Tuning a minibinder against a Morchella acyl-CoA N-acyltransferase

The target is an acyl-CoA N-acyltransferase from Morchella, or possibly one domain of it.

Target sequence: MMSYIPKNRIQLRELQASNLHDFHRIWSNPNATKWTTYGNCSTLSQSQTWLEILLLKNPSSRNYGVFLKESSRMIGIVGCFRTDSEVGYIFVEEFWGRGYASEALGKWLETYGGDGVIGAKVKTGNGASVKVLGKCGFVPVESTEGDNFLAFERKAVKA

The starting minibinder, 80 residues long: MEREILRMVFKADVDNPEAALEKLKKGISPDMVVERLDENHILITADWERTEDPKEKREDIRFKIKTLAQAYGFKFVKEE

Backbone model:
Amino acid sequence: MMSYIPKNRIQLRELQASNLHDFHRIWSNPNATKWTTYGNCSTLSQSQTWLEILLLKNPSSRNYGVFLKESSRMIGIVGCFRTDSEVGYIFVEEFWGRGYASEALGKWLETYGGDGVIGAKVKTGNGASVKVLGKCGFVPVESTEGDNFLAFERKAVKA
Amino acid sequence: MEREILRMVFKADVDNPEAALEKLKKGISPDMVVERLDENHILITADWERTEDPKEKREDIRFKIKTLAQAYGFKFVKEE
Repeated sequence: MMSYIPKNRIQLRELQASNLHDFHRIWSNPNATKWTTYGNCSTLSQSQTWLEILLLKNPSSRNYGVFLKESSRMIGIVGCFRTDSEVGYIFVEEFWGRGYASEALGKWLETYGGDGVIGAKVKTGNGASVKVLGKCGFVPVESTEGDNFLAFERKAVKA
Repeated sequence: MEREILRMVFKADVDNPEAALEKLKKGISPDMVVERLDENHILITADWERTEDPKEKREDIRFKIKTLAQAYGFKFVKEE
């Protein structure tokens, strides 16, 4: 089993209504949201609606903000956006390609992933997300959806 | 006073649609109703008092219904 020691640049914090401004910066970027099924939150009102839905789904869906330790800036979100067993993540574009997604997903899996199988889905063509999932121990599985998505699973790591 | 209605059909995209539907019902506003149409489909109906900007309000409600249903594992099929 490969050992992974992530950098210690971020902290996971529970989402709160007060995170709306940073949440909107993330979900209003069409370059990021084109990879999701939820569409773009082009207005603050749409972002507020989506944030409120994610807050309602917590704590069971375990949606967390990803914060830089050196500031109070939320740069991403990780958690179960659709089901309680299917993890997703989305980040501010300026933080792409710097290992933040794999670091955050790794921390989330270890602290909040639980004992069961965690799934993930990636839109075809999103090679960056496939790499993040691979780094975090996800393996491809057969998809039952006919849509543009690849399916992945990570089994619980035995203590 | 005038009321507006929006009806949207969704298809289950989860292993346990009944459990997902019960959770979805917890997130529904008092002016929304969820009905099961068949084994795999639900209908969400919203009914609200017309506002001064009815197109903006309708789009806000549509976004909320679609986003809420998708967050509980239901895929949008059509607006009736």

The site on the target combines helical residues, including Gln46, Thr49, Trp50, Ile53 and Lys57, with loops around Tyr38 and Arg82. The binder meets it mainly through its second helix. All structures and binding outcomes here come from computational prediction, with nothing measured. Each mutant is made from, and compared with, the best design so far, called the incumbent.

Problem: In what direction, if any, would T67H move predicted binding?

Solution: Upward. Thr67, in the binder's second helix, rests against the target's Trp50 and Ile53. Histidine keeps Trp50 but trades Ile53 for Tyr38, also hydrogen-bonding to that residue's backbone, while binder Phe63 gains contact with target Cys41. Reaching the Tyr38 loop is the likely benefit. This mutant becomes the incumbent.

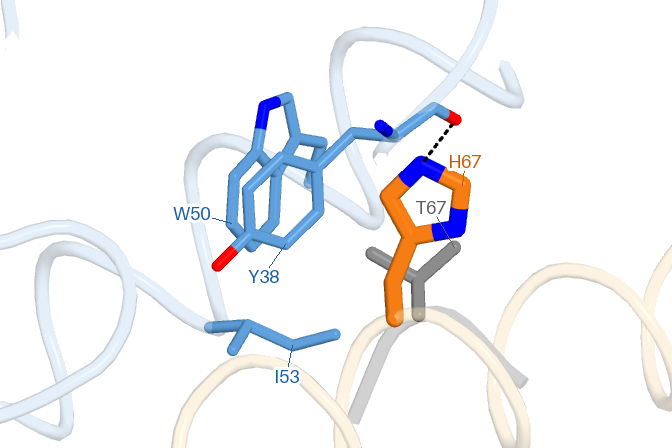
T67H beside target Tyr38, Trp50 and Ile53, with the old side chain gray, the new one orange and target residues blue. Dashes in these pictures mark polar contacts in a single prediction; the text counts only contacts that most of the models share.

Problem: Is H67N predicted to be harmful or helpful?

Solution: Neither, apparently. Asparagine gives up the hydrogen bond but still lies against the target's Tyr38 and Trp50, suggesting that spanning these rings matters more than the bond. The binder keeps His67.

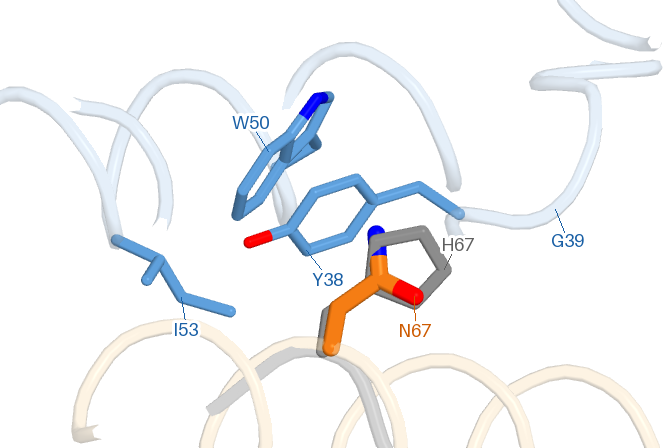
H67N with target Tyr38, Gly39, Trp50 and Ile53.

Problem: Is the H67F mutant predicted to improve on the incumbent?

Solution: No, it is roughly equal. Phenylalanine also spans the target's Tyr38 and Trp50, and adds Gly39 and Cys41. It cannot make histidine's hydrogen bond, and binder Gln70 loses its bond to target Thr37, although the backbone of binder Ala71 gains one to Tyr38. The gains and losses may cancel, and His67 stays.

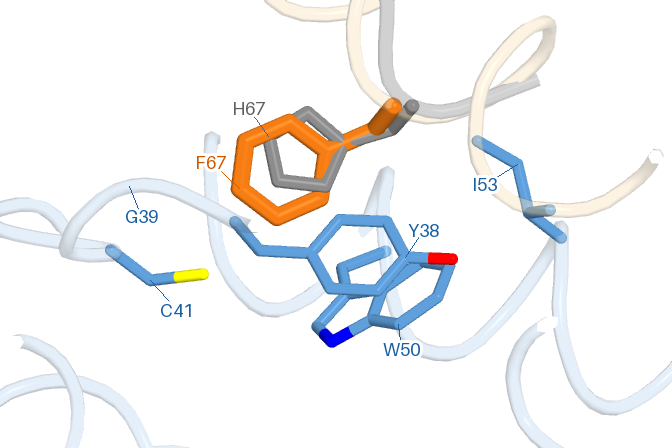
H67F with target Tyr38, Gly39, Cys41 and Trp50.

Problem: Would you expect A71W to loosen the binder's hold on the target?

Solution: Yes, the modelled hold loosens greatly. Ala71, in the binder's second helix, nestles against the target's Trp50 and Lys57, and its backbone hydrogen-bonds to Lys57. Tryptophan reaches further, to target Ser61, Phe81, Arg82 and Thr83, but that backbone bond disappears, as does the salt bridge from binder Lys23 to target Asp84. Despite new contacts by neighboring residues, the bulky ring probably disturbs how the helix sits. Alanine stays.

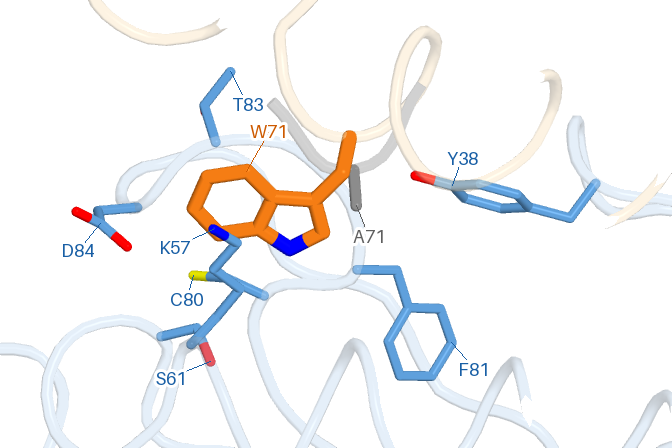
A71W with target Tyr38, Lys57, Ser61, Phe81 and Thr83.

Problem: In what direction, if any, would Q70R move computed binding?

Solution: No direction; it stays put. Gln70, in the binder's second helix, hydrogen-bonds to the backbone of target Thr37 and leans on Tyr38. Arginine engages the same residues but brings a positive charge near target Arg82, which may offset any benefit. The mutation is not kept.

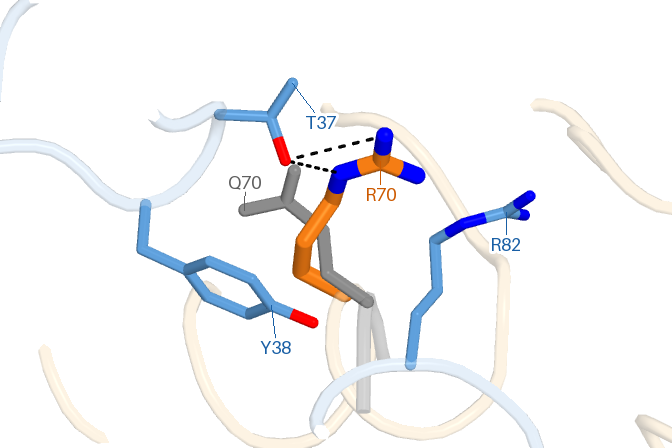
Q70R with target Thr37, Tyr38 and Arg82.

Problem: Is F63H harmful or helpful to predicted binding?

Solution: Harmful, apparently. Phe63, earlier in the binder's second helix, covers the target's Cys41, Gln46, Thr49 and Trp50. Histidine retains only Gln46, though binder Gln70 picks up contact with target Thr37. The smaller, more polar ring seems unable to fill this patch, and Phe63 stays.

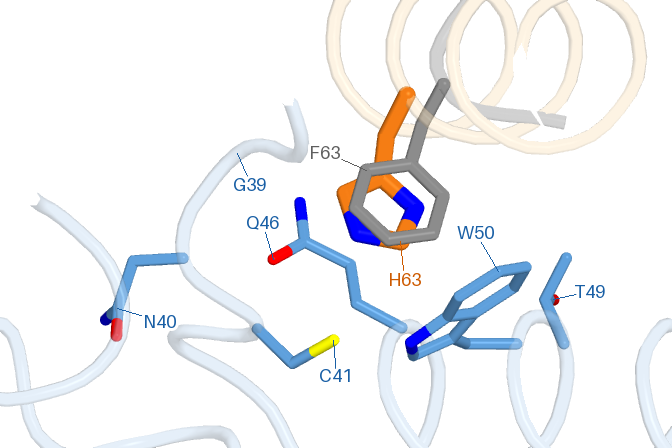
F63H with target Cys41, Gln46, Thr49 and Trp50.

Problem: Is the Q70H mutant predicted to improve on the incumbent?

Solution: Yes, it is an improvement. Like glutamine, histidine hydrogen-bonds to target Thr37 and touches Tyr38, but it also lies against Thr37 and Arg82. A hydrogen bond appears between the backbones of binder Ala71 and target Thr83. A flat, mostly neutral ring plausibly fits between these loops without repelling Arg82. The incumbent now carries T67H and Q70H.

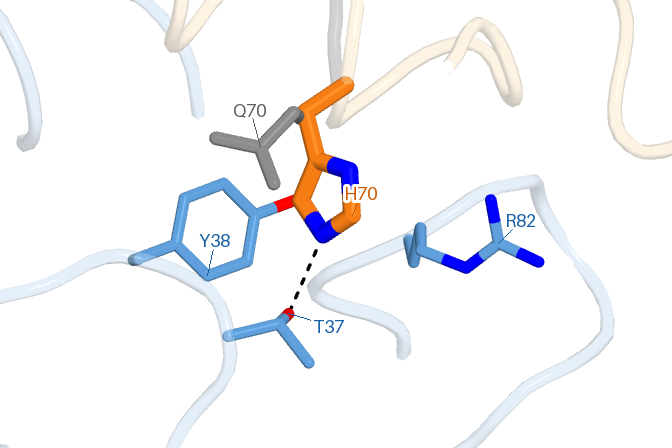
Q70H with target Thr37, Tyr38 and Arg82.

Problem: Would you expect K23R to loosen the binder's hold?

Solution: No, the predicted hold is essentially unchanged. Lys23, in the binder's first helix, forms a salt bridge with target Asp84. Arginine offers the same charge and makes the same bridge. Lysine stays.

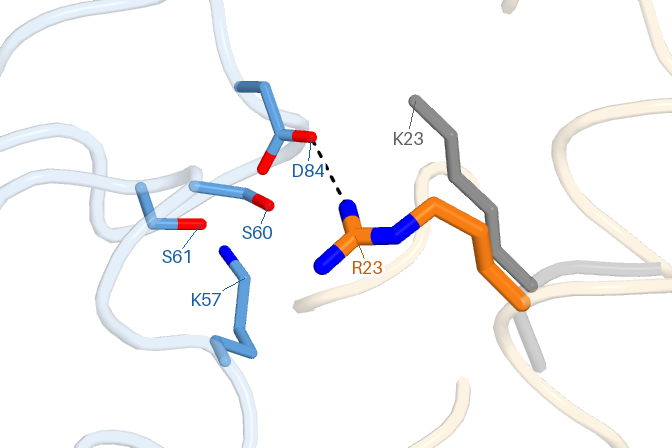
K23R with target Lys57, Ser60, Ser61 and Asp84.

Problem: Which way, if any, would Y72F move modelled binding?

Solution: Neither way. Tyr72, in the binder's second helix, lies along target Lys57. Phenylalanine keeps that contact and adds Leu56, while the backbone bond between binder Ala71 and target Thr83 drops out. The hydroxyl appears dispensable, but the incumbent stands.

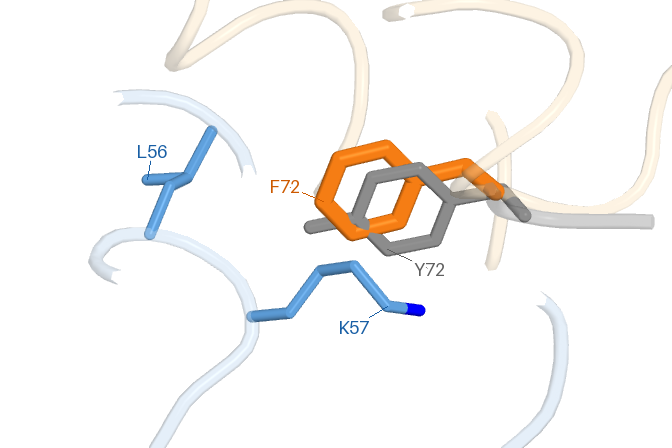
Y72F with target Leu56 and Lys57.

Problem: Is K64R predicted to be harmful or helpful?

Solution: Neither, apparently. Lys64, in the binder's second helix, touches target Thr49, and so does arginine. Either long, positive side chain seems to serve, and lysine remains.

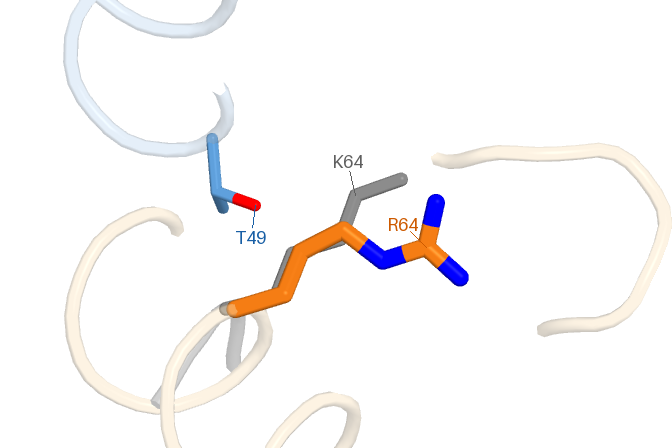
K64R with target Thr49.

Problem: Is the F63L mutant predicted to improve on the incumbent?

Solution: No, it is a large step backward. Like histidine at this position, leucine keeps target Gln46 but loses Cys41, Thr49 and Trp50. The bond from binder Ala71 to target Thr83 also goes, and a new hydrogen bond from binder Asp60 to Gln46 does not make up the difference. Hydrophobicity alone seems insufficient where phenylalanine supplies a broad ring. Phe63 stays.

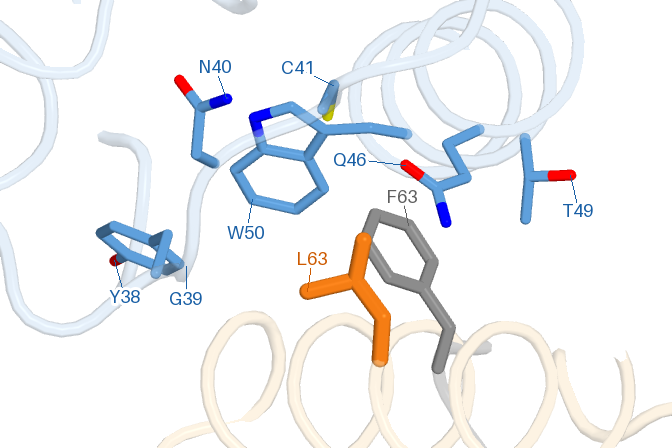
F63L with target Cys41, Gln46, Thr49 and Trp50.

Problem: Would you expect F74Y to loosen the binder's hold?

Solution: No, the computed hold is about the same. Position 74 lies in the binder's fourth strand, where neither ring makes lasting contact with the target, so the added hydroxyl presumably has little to act on. Phenylalanine remains.

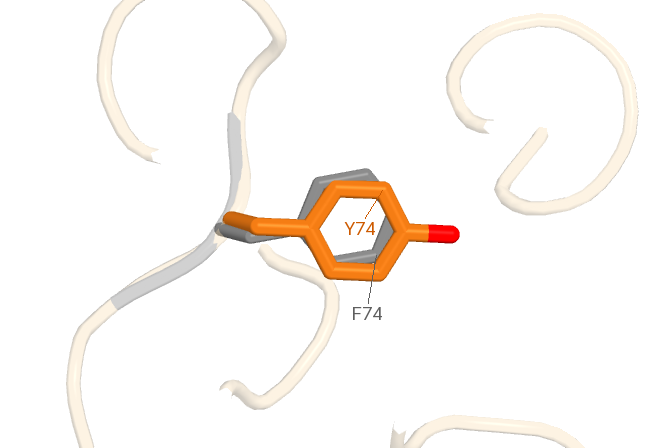
F74Y, with no target residue near enough to be drawn.

Problem: In what direction, if any, would K23L move predicted binding?

Solution: No direction; it stays put. Leucine gives up the salt bridge with target Asp84 and finds no lasting contact in its place. Together with K23R, this suggests that the bridge contributes little. The incumbent keeps lysine.

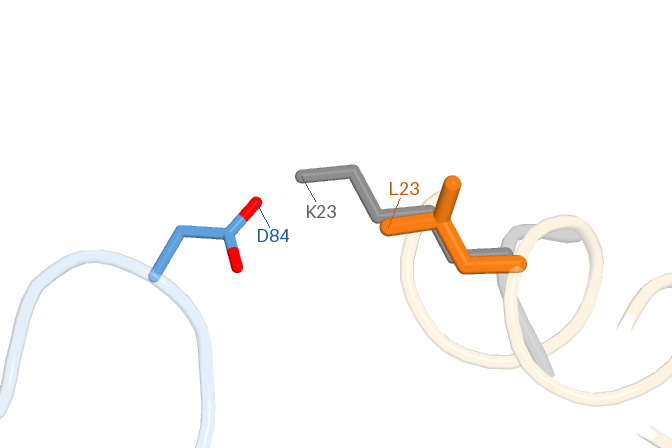
K23L with target Asp84.

Problem: Is H70E harmful or helpful to modelled binding?

Solution: Very harmful, apparently. Glutamate still touches target Tyr38 but loses histidine's hydrogen bond to Thr37 and its close fit with Thr37 and Arg82. The bond between binder Ala71 and target Thr83 also vanishes. A negative charge might look attractive near Arg82, yet no salt bridge forms, so the carboxylate may be shedding water without gaining a partner. His70 stays.

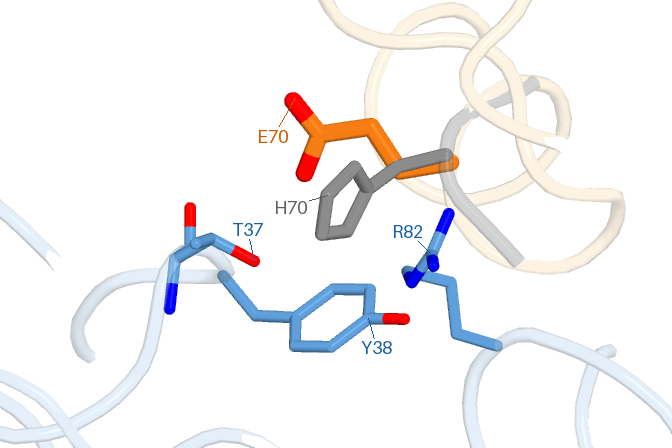
H70E with target Thr37, Tyr38 and Arg82.

Problem: Is the A71H mutant predicted to improve on the incumbent?

Solution: No, it is a large step backward. Histidine reaches target Ile53 and hydrogen-bonds to the backbone of Phe81, and binder His70 gains a backbone bond to target Arg82. However, alanine's contact with target Trp50 and its backbone bonds to Tyr38 and Lys57 are lost. As with tryptophan, extra bulk probably keeps the helix from settling properly. Ala71 stays.

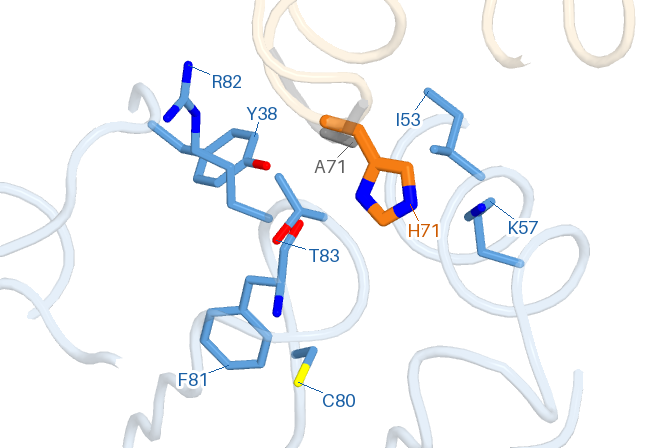
A71H with target Tyr38, Ile53, Lys57, Phe81 and Thr83.

Problem: Would you expect G27W to loosen the binder's hold?

Solution: Yes, the predicted hold loosens. Gly27, in the binder's first helix, only grazes target Leu56, whereas tryptophan rests against it. The contacts do not explain the loss. Glycine stays.

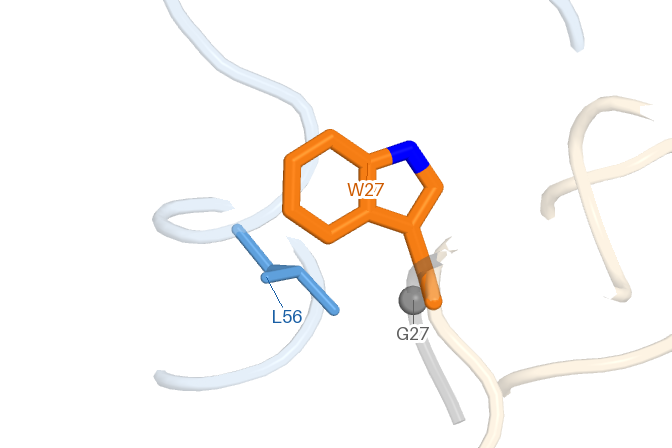
G27W with target Leu56.

The best design carries T67H and Q70H. It is predicted to bind far better than the starting design, and its interface is modelled with confidence.

Final sequence: MEREILRMVFKADVDNPEAALEKLKKGISPDMVVERLDENHILITADWERTEDPKEKREDIRFKIKHLAHAYGFKFVKEE

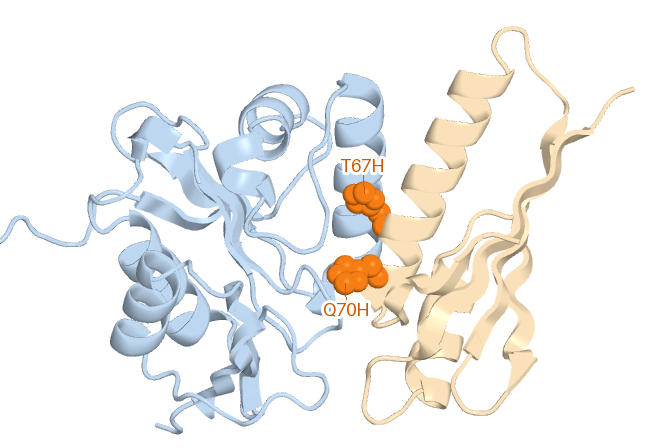
The whole final complex, with the target pale blue, the binder pale orange and the side chains changed by T67H and Q70H as orange spheres.

The predictions favor a binder whose second helix sits closely against the target's Trp50 and nearby loops, with binder positions 63, 67, 70 and 71 carrying the interface. Position 63 does best with phenylalanine's broad, nonpolar ring. Position 67 wants a side chain that reaches both Tyr38 and Trp50 on the target, and histidine, asparagine and phenylalanine serve about equally. Contact seems to be what matters there, since His67 no longer shows its hydrogen bond in the final model. Position 70 does best with histidine, set against target Thr37, Tyr38 and Arg82. Position 71 favors the small alanine, whose backbone can bond to the target.

The predictions tolerate conservative swaps at binder positions 64, 72 and 74, and even the loss of the salt bridge at 23. They advise against leucine or histidine at 63, glutamate at 70, bulky rings at 71 and tryptophan at 27, even where the larger side chain touches more of the target.